# Binding a Solanaceae lipid-transfer protein

How can a binder cover hydrophobic side chains while satisfying the serines and asparagines among them? That is the problem posed by this largely helical site on a non-specific lipid-transfer protein from Solanaceae. Every structure and binding outcome here is computed, with nothing measured experimentally.

Target sequence: MAISRKLVKPLSLLLLYMVLLAESPPRAEAAITCSTVVNSLIPCLSYVMNGGKVPPTCCQGIKSLYGAAKTAADRRSVCSCLKTAASSVSGINFKNAAALPGKCGVKNIPFKISPKADCSKVK

Starting minibinder, 78 residues: SKEEFAQLVFEINLIVSRYKLKRKFPDISEEELEEKMLEIVQKLEPIMEEIVKEEDDEEKIRAKLKKAFDERMKKELN

The binder's first helix lies across target residues including Cys34, Val38, Ile42, Met49, Ala85 and Val89. Its third helix meets the target from Ser87 to Ser90, where a helix gives way to a loop. Each candidate makes substitutions in the baseline, the best binder so far, and is compared with it.

## Helix 1 near target Cys34 and Ser35

Glu11 to Gln seemingly raises predicted affinity above that of the baseline. The glutamate only grazes target Ser35 and Asn39, whereas glutamine hydrogen-bonds to Ser35. A neutral amide may cost less to strip of water than a carboxylate, and it can also donate hydrogen bonds. Gln11 is carried forward.

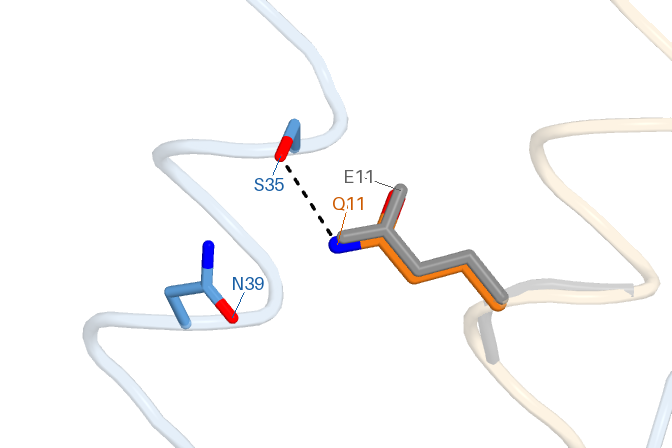
Glu11 to Gln, with the old side chain gray, the new one orange, and target Ser35 and Asn39 blue. Each close-up shows one of several predicted models, with close polar atoms joined by dashes; the text follows the consensus of the predictions, so the two can differ.

The bottom line on Leu8 to Ile is much poorer predicted binding. Both isomers rest against target Cys34, so the contacts do not explain the drop. Isoleucine branches closer to the backbone, which may fit badly here. The baseline stands.

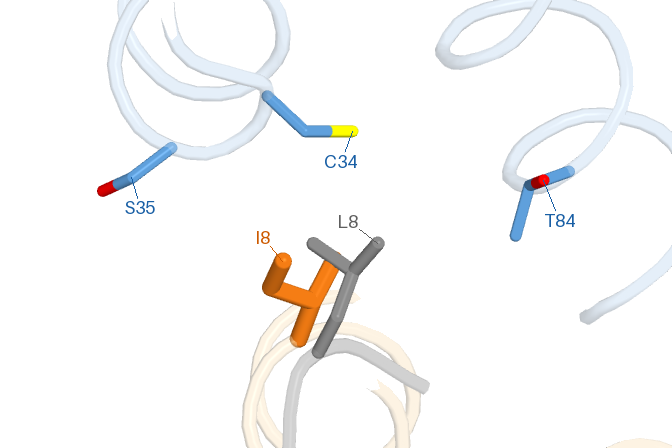
Leu8 to Ile beside target Cys34, Ser35 and Thr84.

In binding terms, Leu8 to Phe with Phe25 to Asn is a predicted improvement. Phe8 keeps target Cys34 and adds Val38, Cys81 and Thr84, while binder Ile12 gains target Val89. Binder position 25, in a loop, makes no lasting contact in either form. Broader coverage by the ring is a plausible cause, though the pair cannot be separated. Both substitutions enter the baseline.

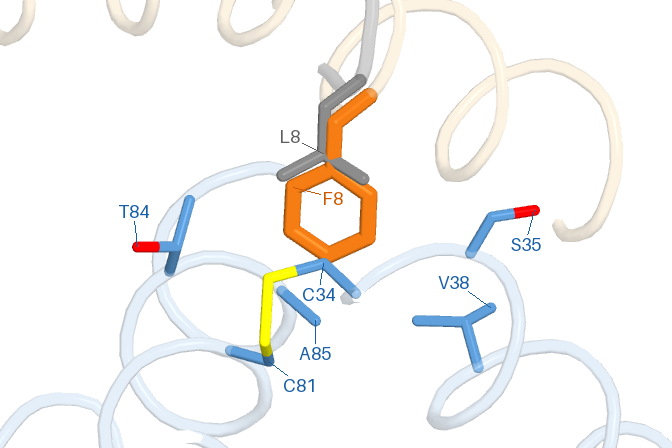
Leu8 to Phe among target Cys34, Val38, Cys81 and Thr84.

## Around target Ser87 to Ser90

Lys66 to Arg, on helix 3, appears to lower predicted affinity. Arginine preserves the packing against target Ser88 and Val89 and the hydrogen bond to Ser90, and adds a bond to the Ser87 backbone. However, the binder shifts, perhaps at a cost that outweighs the new bond. Lys66 stays.

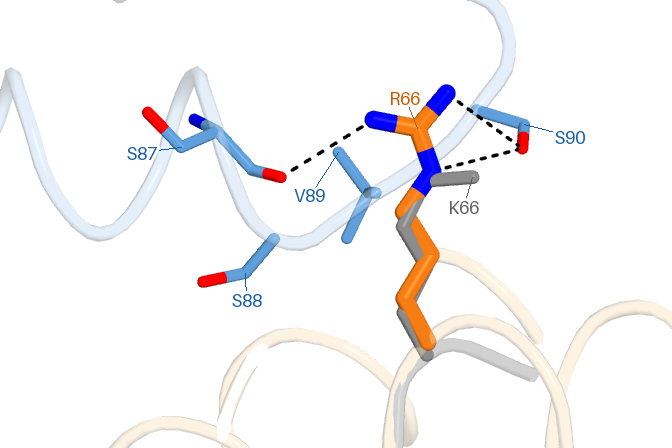
Lys66 to Arg alongside target Ser87 through Ser90.

For Lys20 to Tyr, on helix 1, the upshot is weaker predicted binding. Either residue touches target Met49 and hydrogen-bonds to the Ser90 backbone, leaving the loss unexplained by contacts. The baseline keeps lysine.

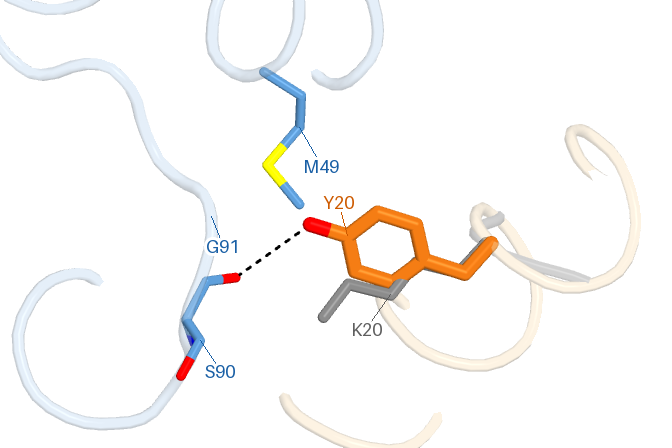
Lys20 to Tyr, superimposed near target Met49, Ser90 and Gly91.

Predicted binding is about unchanged by Gln11 to Met with Arg62 to Lys. Methionine trades the baseline's hydrogen bonds to target Ser35 and Asn39 for packing against target Leu20 and Val38. Lysine, on helix 3, still lies against target Ser87 and Ser88, and bonds to Ser87, though no longer through that residue's backbone. As the binder moves, its Phe10 meets target Leu13 and its Lys66 loses the bond to target Ser90. Gains and losses may cancel, and neither substitution is kept.

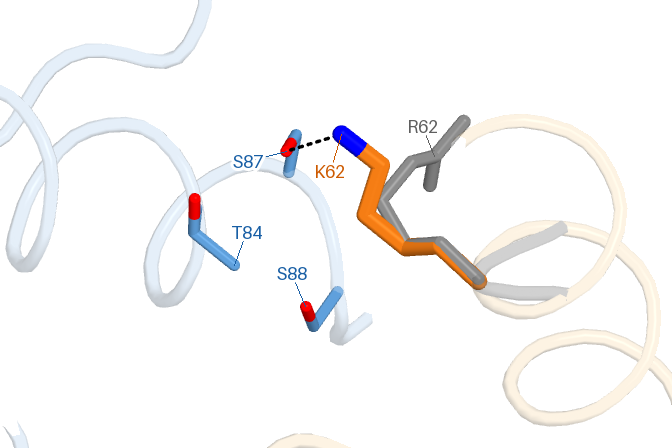
Arg62 to Lys, superimposed near target Thr84, Ser87 and Ser88.

Phe5 to Thr with Asp70 to Leu seems to bring modelled affinity below the baseline's. On helix 1, threonine gives up the ring's contact with target Thr84. On helix 3, leucine touches target Ser90 but cannot replace aspartate's hydrogen bond. The binder repositions, bringing its Val9 against target Ser88. Binder Lys20 loses target Met49 and Ser90, and binder Arg62 loses its bond to target Ser87. Either substitution could be responsible, and both are dropped.

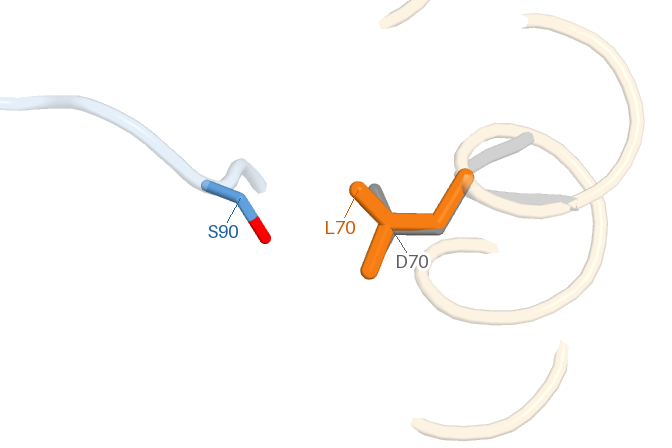
Asp70 to Leu, superimposed beside target Ser90.

## Helix 1 along target Asn39 to Asn50

The verdict on Arg23 to Met is essentially unaffected predicted binding. Arginine packs against target Asn50 and hydrogen-bonds to it, while methionine merely brushes it. This suggests that the contact contributes little overall. The baseline retains Arg23.

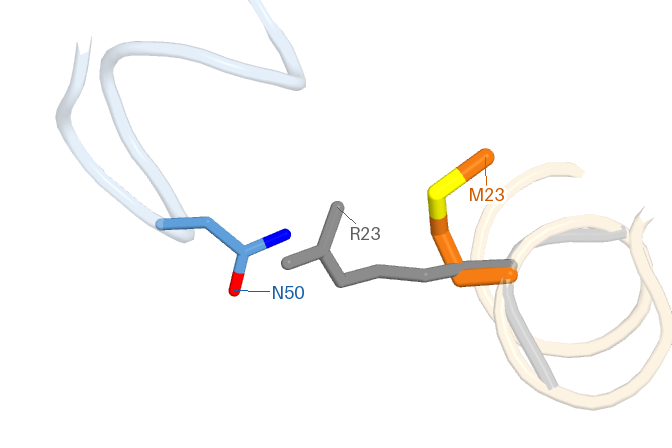
Arg23 to Met, superimposed beside target Asn50.

Binding-wise, the Ile15 to Trp candidate is predicted to be severely impaired. Isoleucine sits against target Ile42. Tryptophan also reaches target Leu20 and Val38, but the binder is displaced, probably to accommodate the bulky indole. Touching more of the target need not mean fitting it better, and Ile15 stays.

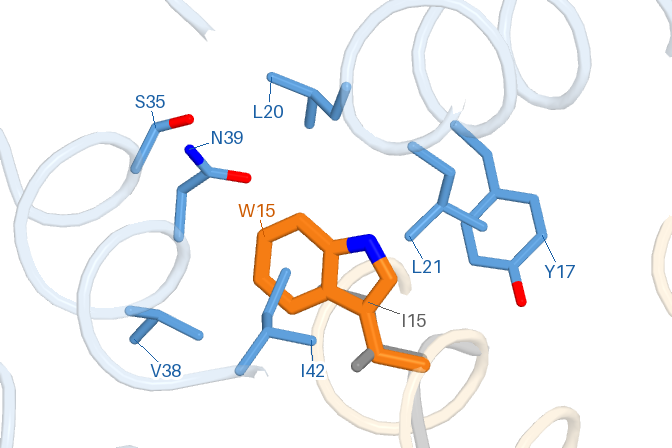
Ile15 to Trp, superimposed near target Leu20, Val38 and Ile42.

Ile15 to Tyr with Lys66 to Leu apparently leaves computed affinity far below the baseline's. Tyrosine keeps target Ile42 and hydrogen-bonds to Asn39. Leucine retains target Ser88 but loses Val89 and the bond to Ser90. In the altered pose, binder Gln11 loses its bond to target Ser35, and binder Lys20 loses target Met49 and Ser90. Ring bulk, the missing amine or both may be at fault. Neither substitution is adopted.

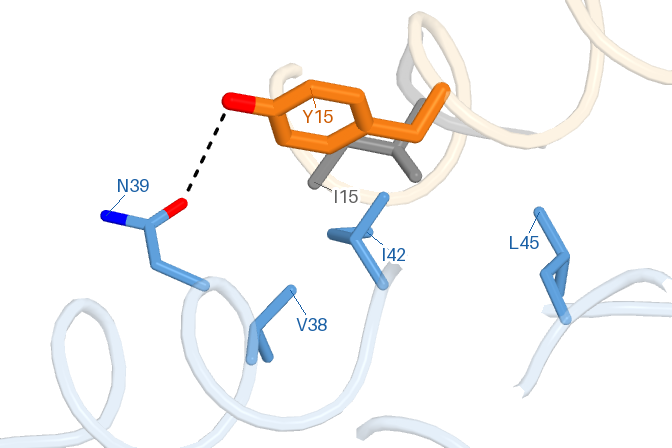
Ile15 to Tyr among target Val38, Asn39, Ile42 and Leu45.

## Facing target Ser88 and Val89

The net result of Asn13 to Val is about the same predicted binding. Valine cannot make asparagine's hydrogen bond to the target Ser88 backbone and only skims that residue. Binder Ile12, Lys20 and Arg62 also lose packing against target Val89, Met49 and Ser88, respectively. The contacts do not explain why this costs so little. Asn13 remains.

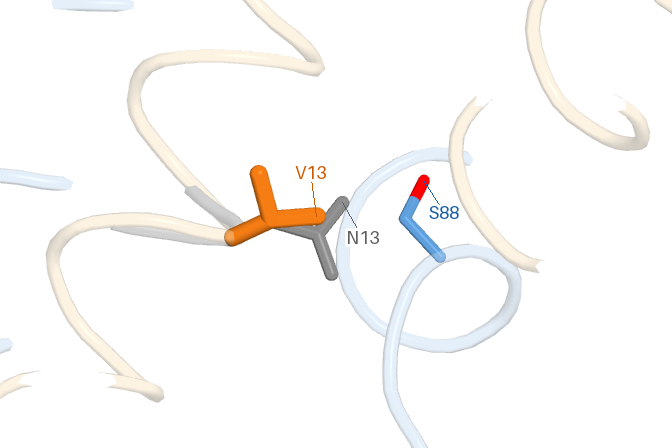
Asn13 to Val, superimposed beside target Ser88.

With Arg62 to Tyr, predicted binding is greatly impaired. Arginine lies against target Ser87 and Ser88 and bonds to the Ser87 backbone. The candidate cannot be placed reliably on the target, so its contacts are unknown. A rigid ring may be a poor replacement for a flexible, positive side chain. Arg62 stays.

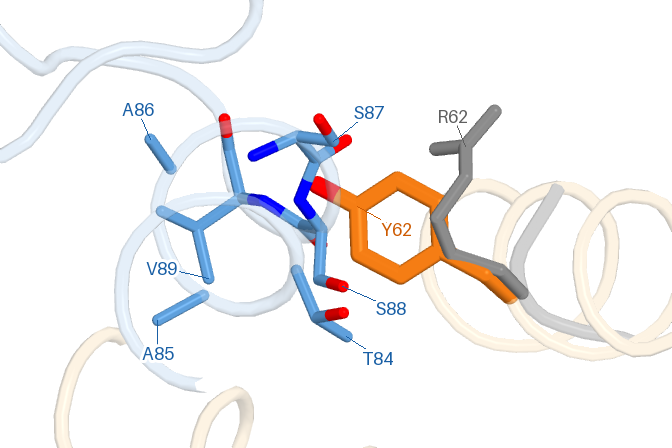
Arg62 to Tyr, laid onto the baseline pose near target Thr84 through Val89.

Val16 to Gln seemingly makes predicted affinity much lower than the baseline's. Valine nestles against target Met49 and Val89, whereas the glutamine candidate has no dependable bound arrangement. A longer, polar side chain probably suits these hydrophobic neighbours poorly. Val16 is retained.

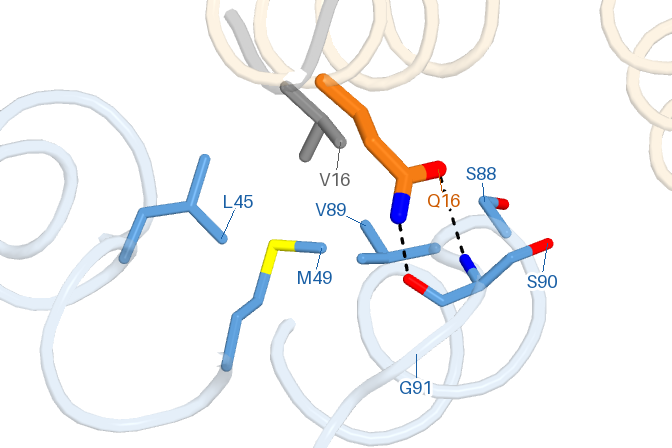
Val16 to Gln near target Leu45, Met49 and Val89.

The bottom line on Ile12 to Val is improved predicted binding. Both residues contact target Ala85 and Val89, so no new partner explains the gain. Valine is one carbon smaller and may let helix 1 settle more comfortably. Val12 joins the baseline.

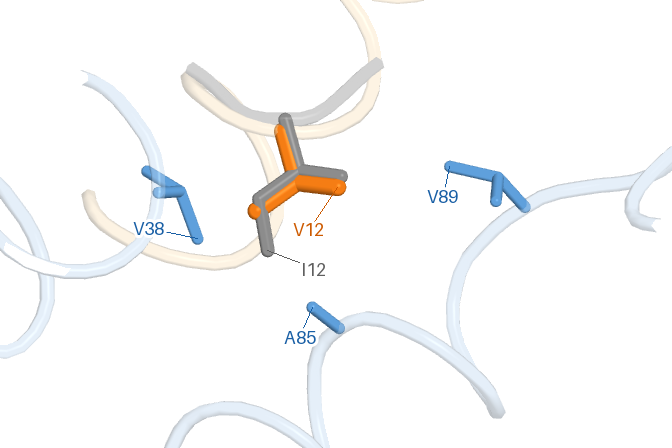
Ile12 to Val among target Val38, Ala85 and Val89.

## The aromatic flanks of helix 1

As for binding, Tyr19 to Leu is predicted to impair it. Leucine keeps target Leu45 and Met49 but loses Ser46 and the hydrogen bond to Asn50. Binder Gln11 also loses its packing against target Ser35 and its bond to Asn39, and binder Lys66 loses target Val89. Tyrosine's ring and hydroxyl likely serve this mixed surface better than hydrocarbon alone. Tyr19 stays.

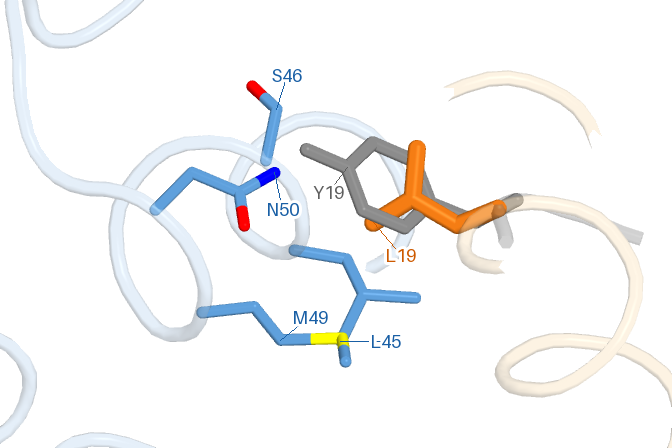
Tyr19 to Leu beside target Leu45, Ser46, Met49 and Asn50.

Phe8 to His with Ile15 to Val appears to reduce modelled affinity. Histidine keeps target Cys34, Cys81 and Thr84 and bonds to the Cys81 backbone, but loses Val38. Valine touches target Leu45 as well as Ile42. The binder shifts, and its Gln11 meets target Val38. A more polar ring may cover this patch less well, although valine could also account for the decline. Both are discarded.

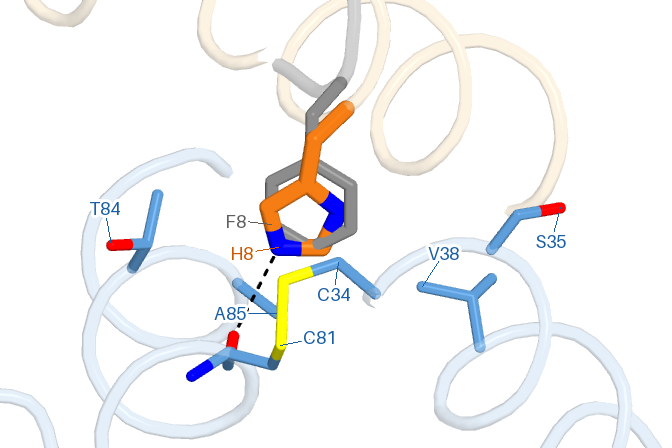
Phe8 to His among target Cys34, Val38, Cys81 and Thr84.

## The arginines facing target Ser87 and Asn50

For Arg62 to Gly, the result is poorer predicted binding. The contacts with target Ser87 and Ser88 disappear and the binder moves. Hydrogen bonds are also lost between binder Gln11 and target Asn39, and from binder Lys20 and Lys66 to target Ser90. Arginine may help orient the binder, and glycine may also loosen helix 3. The baseline stands.

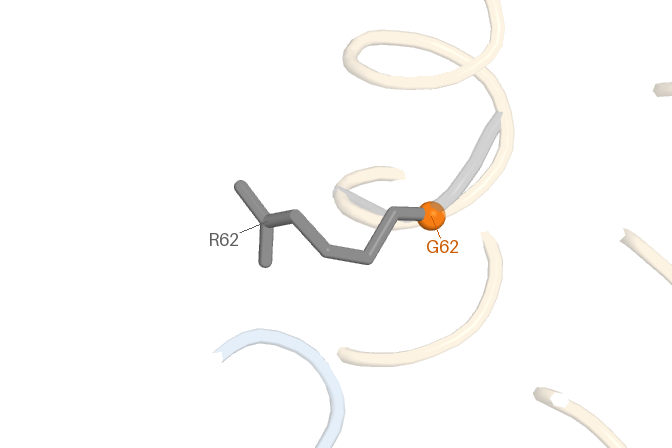
Arg62 to Gly, superimposed, with no target residue near enough to draw.

In binding terms, Arg23 to Leu with Arg62 to Phe is predicted to be far worse. Neither new side chain can reproduce the arginines' hydrogen bonds to target Asn50 and Ser87, and no trustworthy placement emerges. The earlier single substitutions point toward position 62, but this pair does not isolate it. Neither is kept.

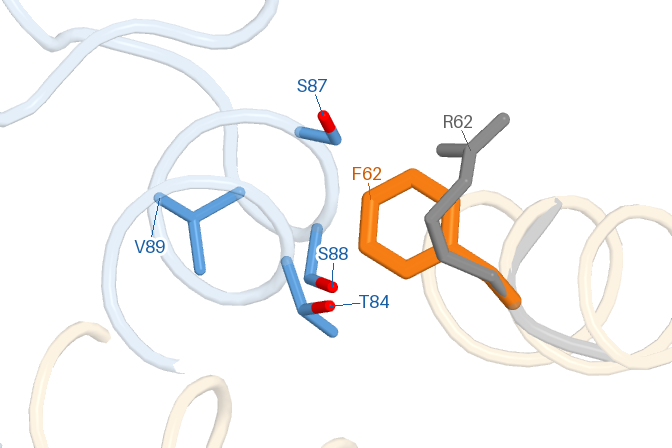
Arg62 to Phe, laid onto the baseline pose near target Thr84, Ser87, Ser88 and Val89.

## The whole interface

The best design combines Leu8 to Phe, Glu11 to Gln, Ile12 to Val and Phe25 to Asn. It is predicted to bind far better than the starting design, with a confidently modelled interface.

Final sequence: SKEEFAQFVFQVNLIVSRYKLKRKNPDISEEELEEKMLEIVQKLEPIMEEIVKEEDDEEKIRAKLKKAFDERMKKELN

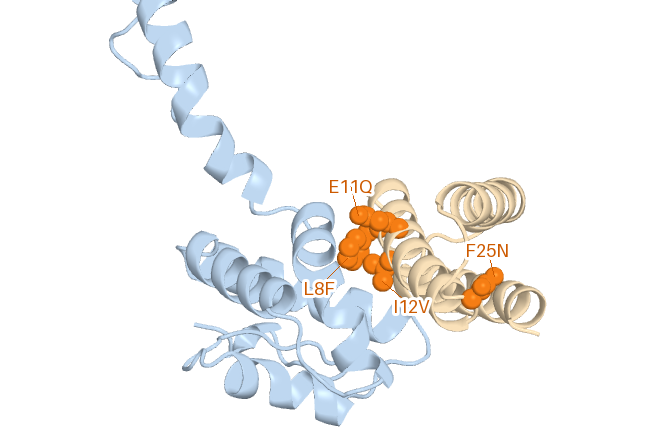
The final complex, with the target pale blue, the binder pale orange and the substituted side chains as orange spheres.

The predictions favor a compact hydrophobic centre on binder helix 1: Val12 against target Ala85 and Val89, Ile15 against target Ile42, and Val16 against target Met49 and Val89. Aromatic residues flank it, with Phe8 covering the target's Cys34 patch and Tyr19 reaching from target Leu45 to Asn50, though support for Phe8 comes only from paired substitutions. At binder position 11, neutral glutamine is preferred to glutamate.

Around target Ser87 to Ser90, the predictions favor flexible, positive side chains, namely binder Lys20, Arg62 and Lys66. Binder Phe5 and Asp70 are best not replaced together, while positions 13 and 23 look more tolerant. The predictions argue against isoleucine at binder position 8, large rings at 15, glutamine at 16, leucine at 19, tyrosine at 20, aromatics or glycine at 62, and arginine at 66.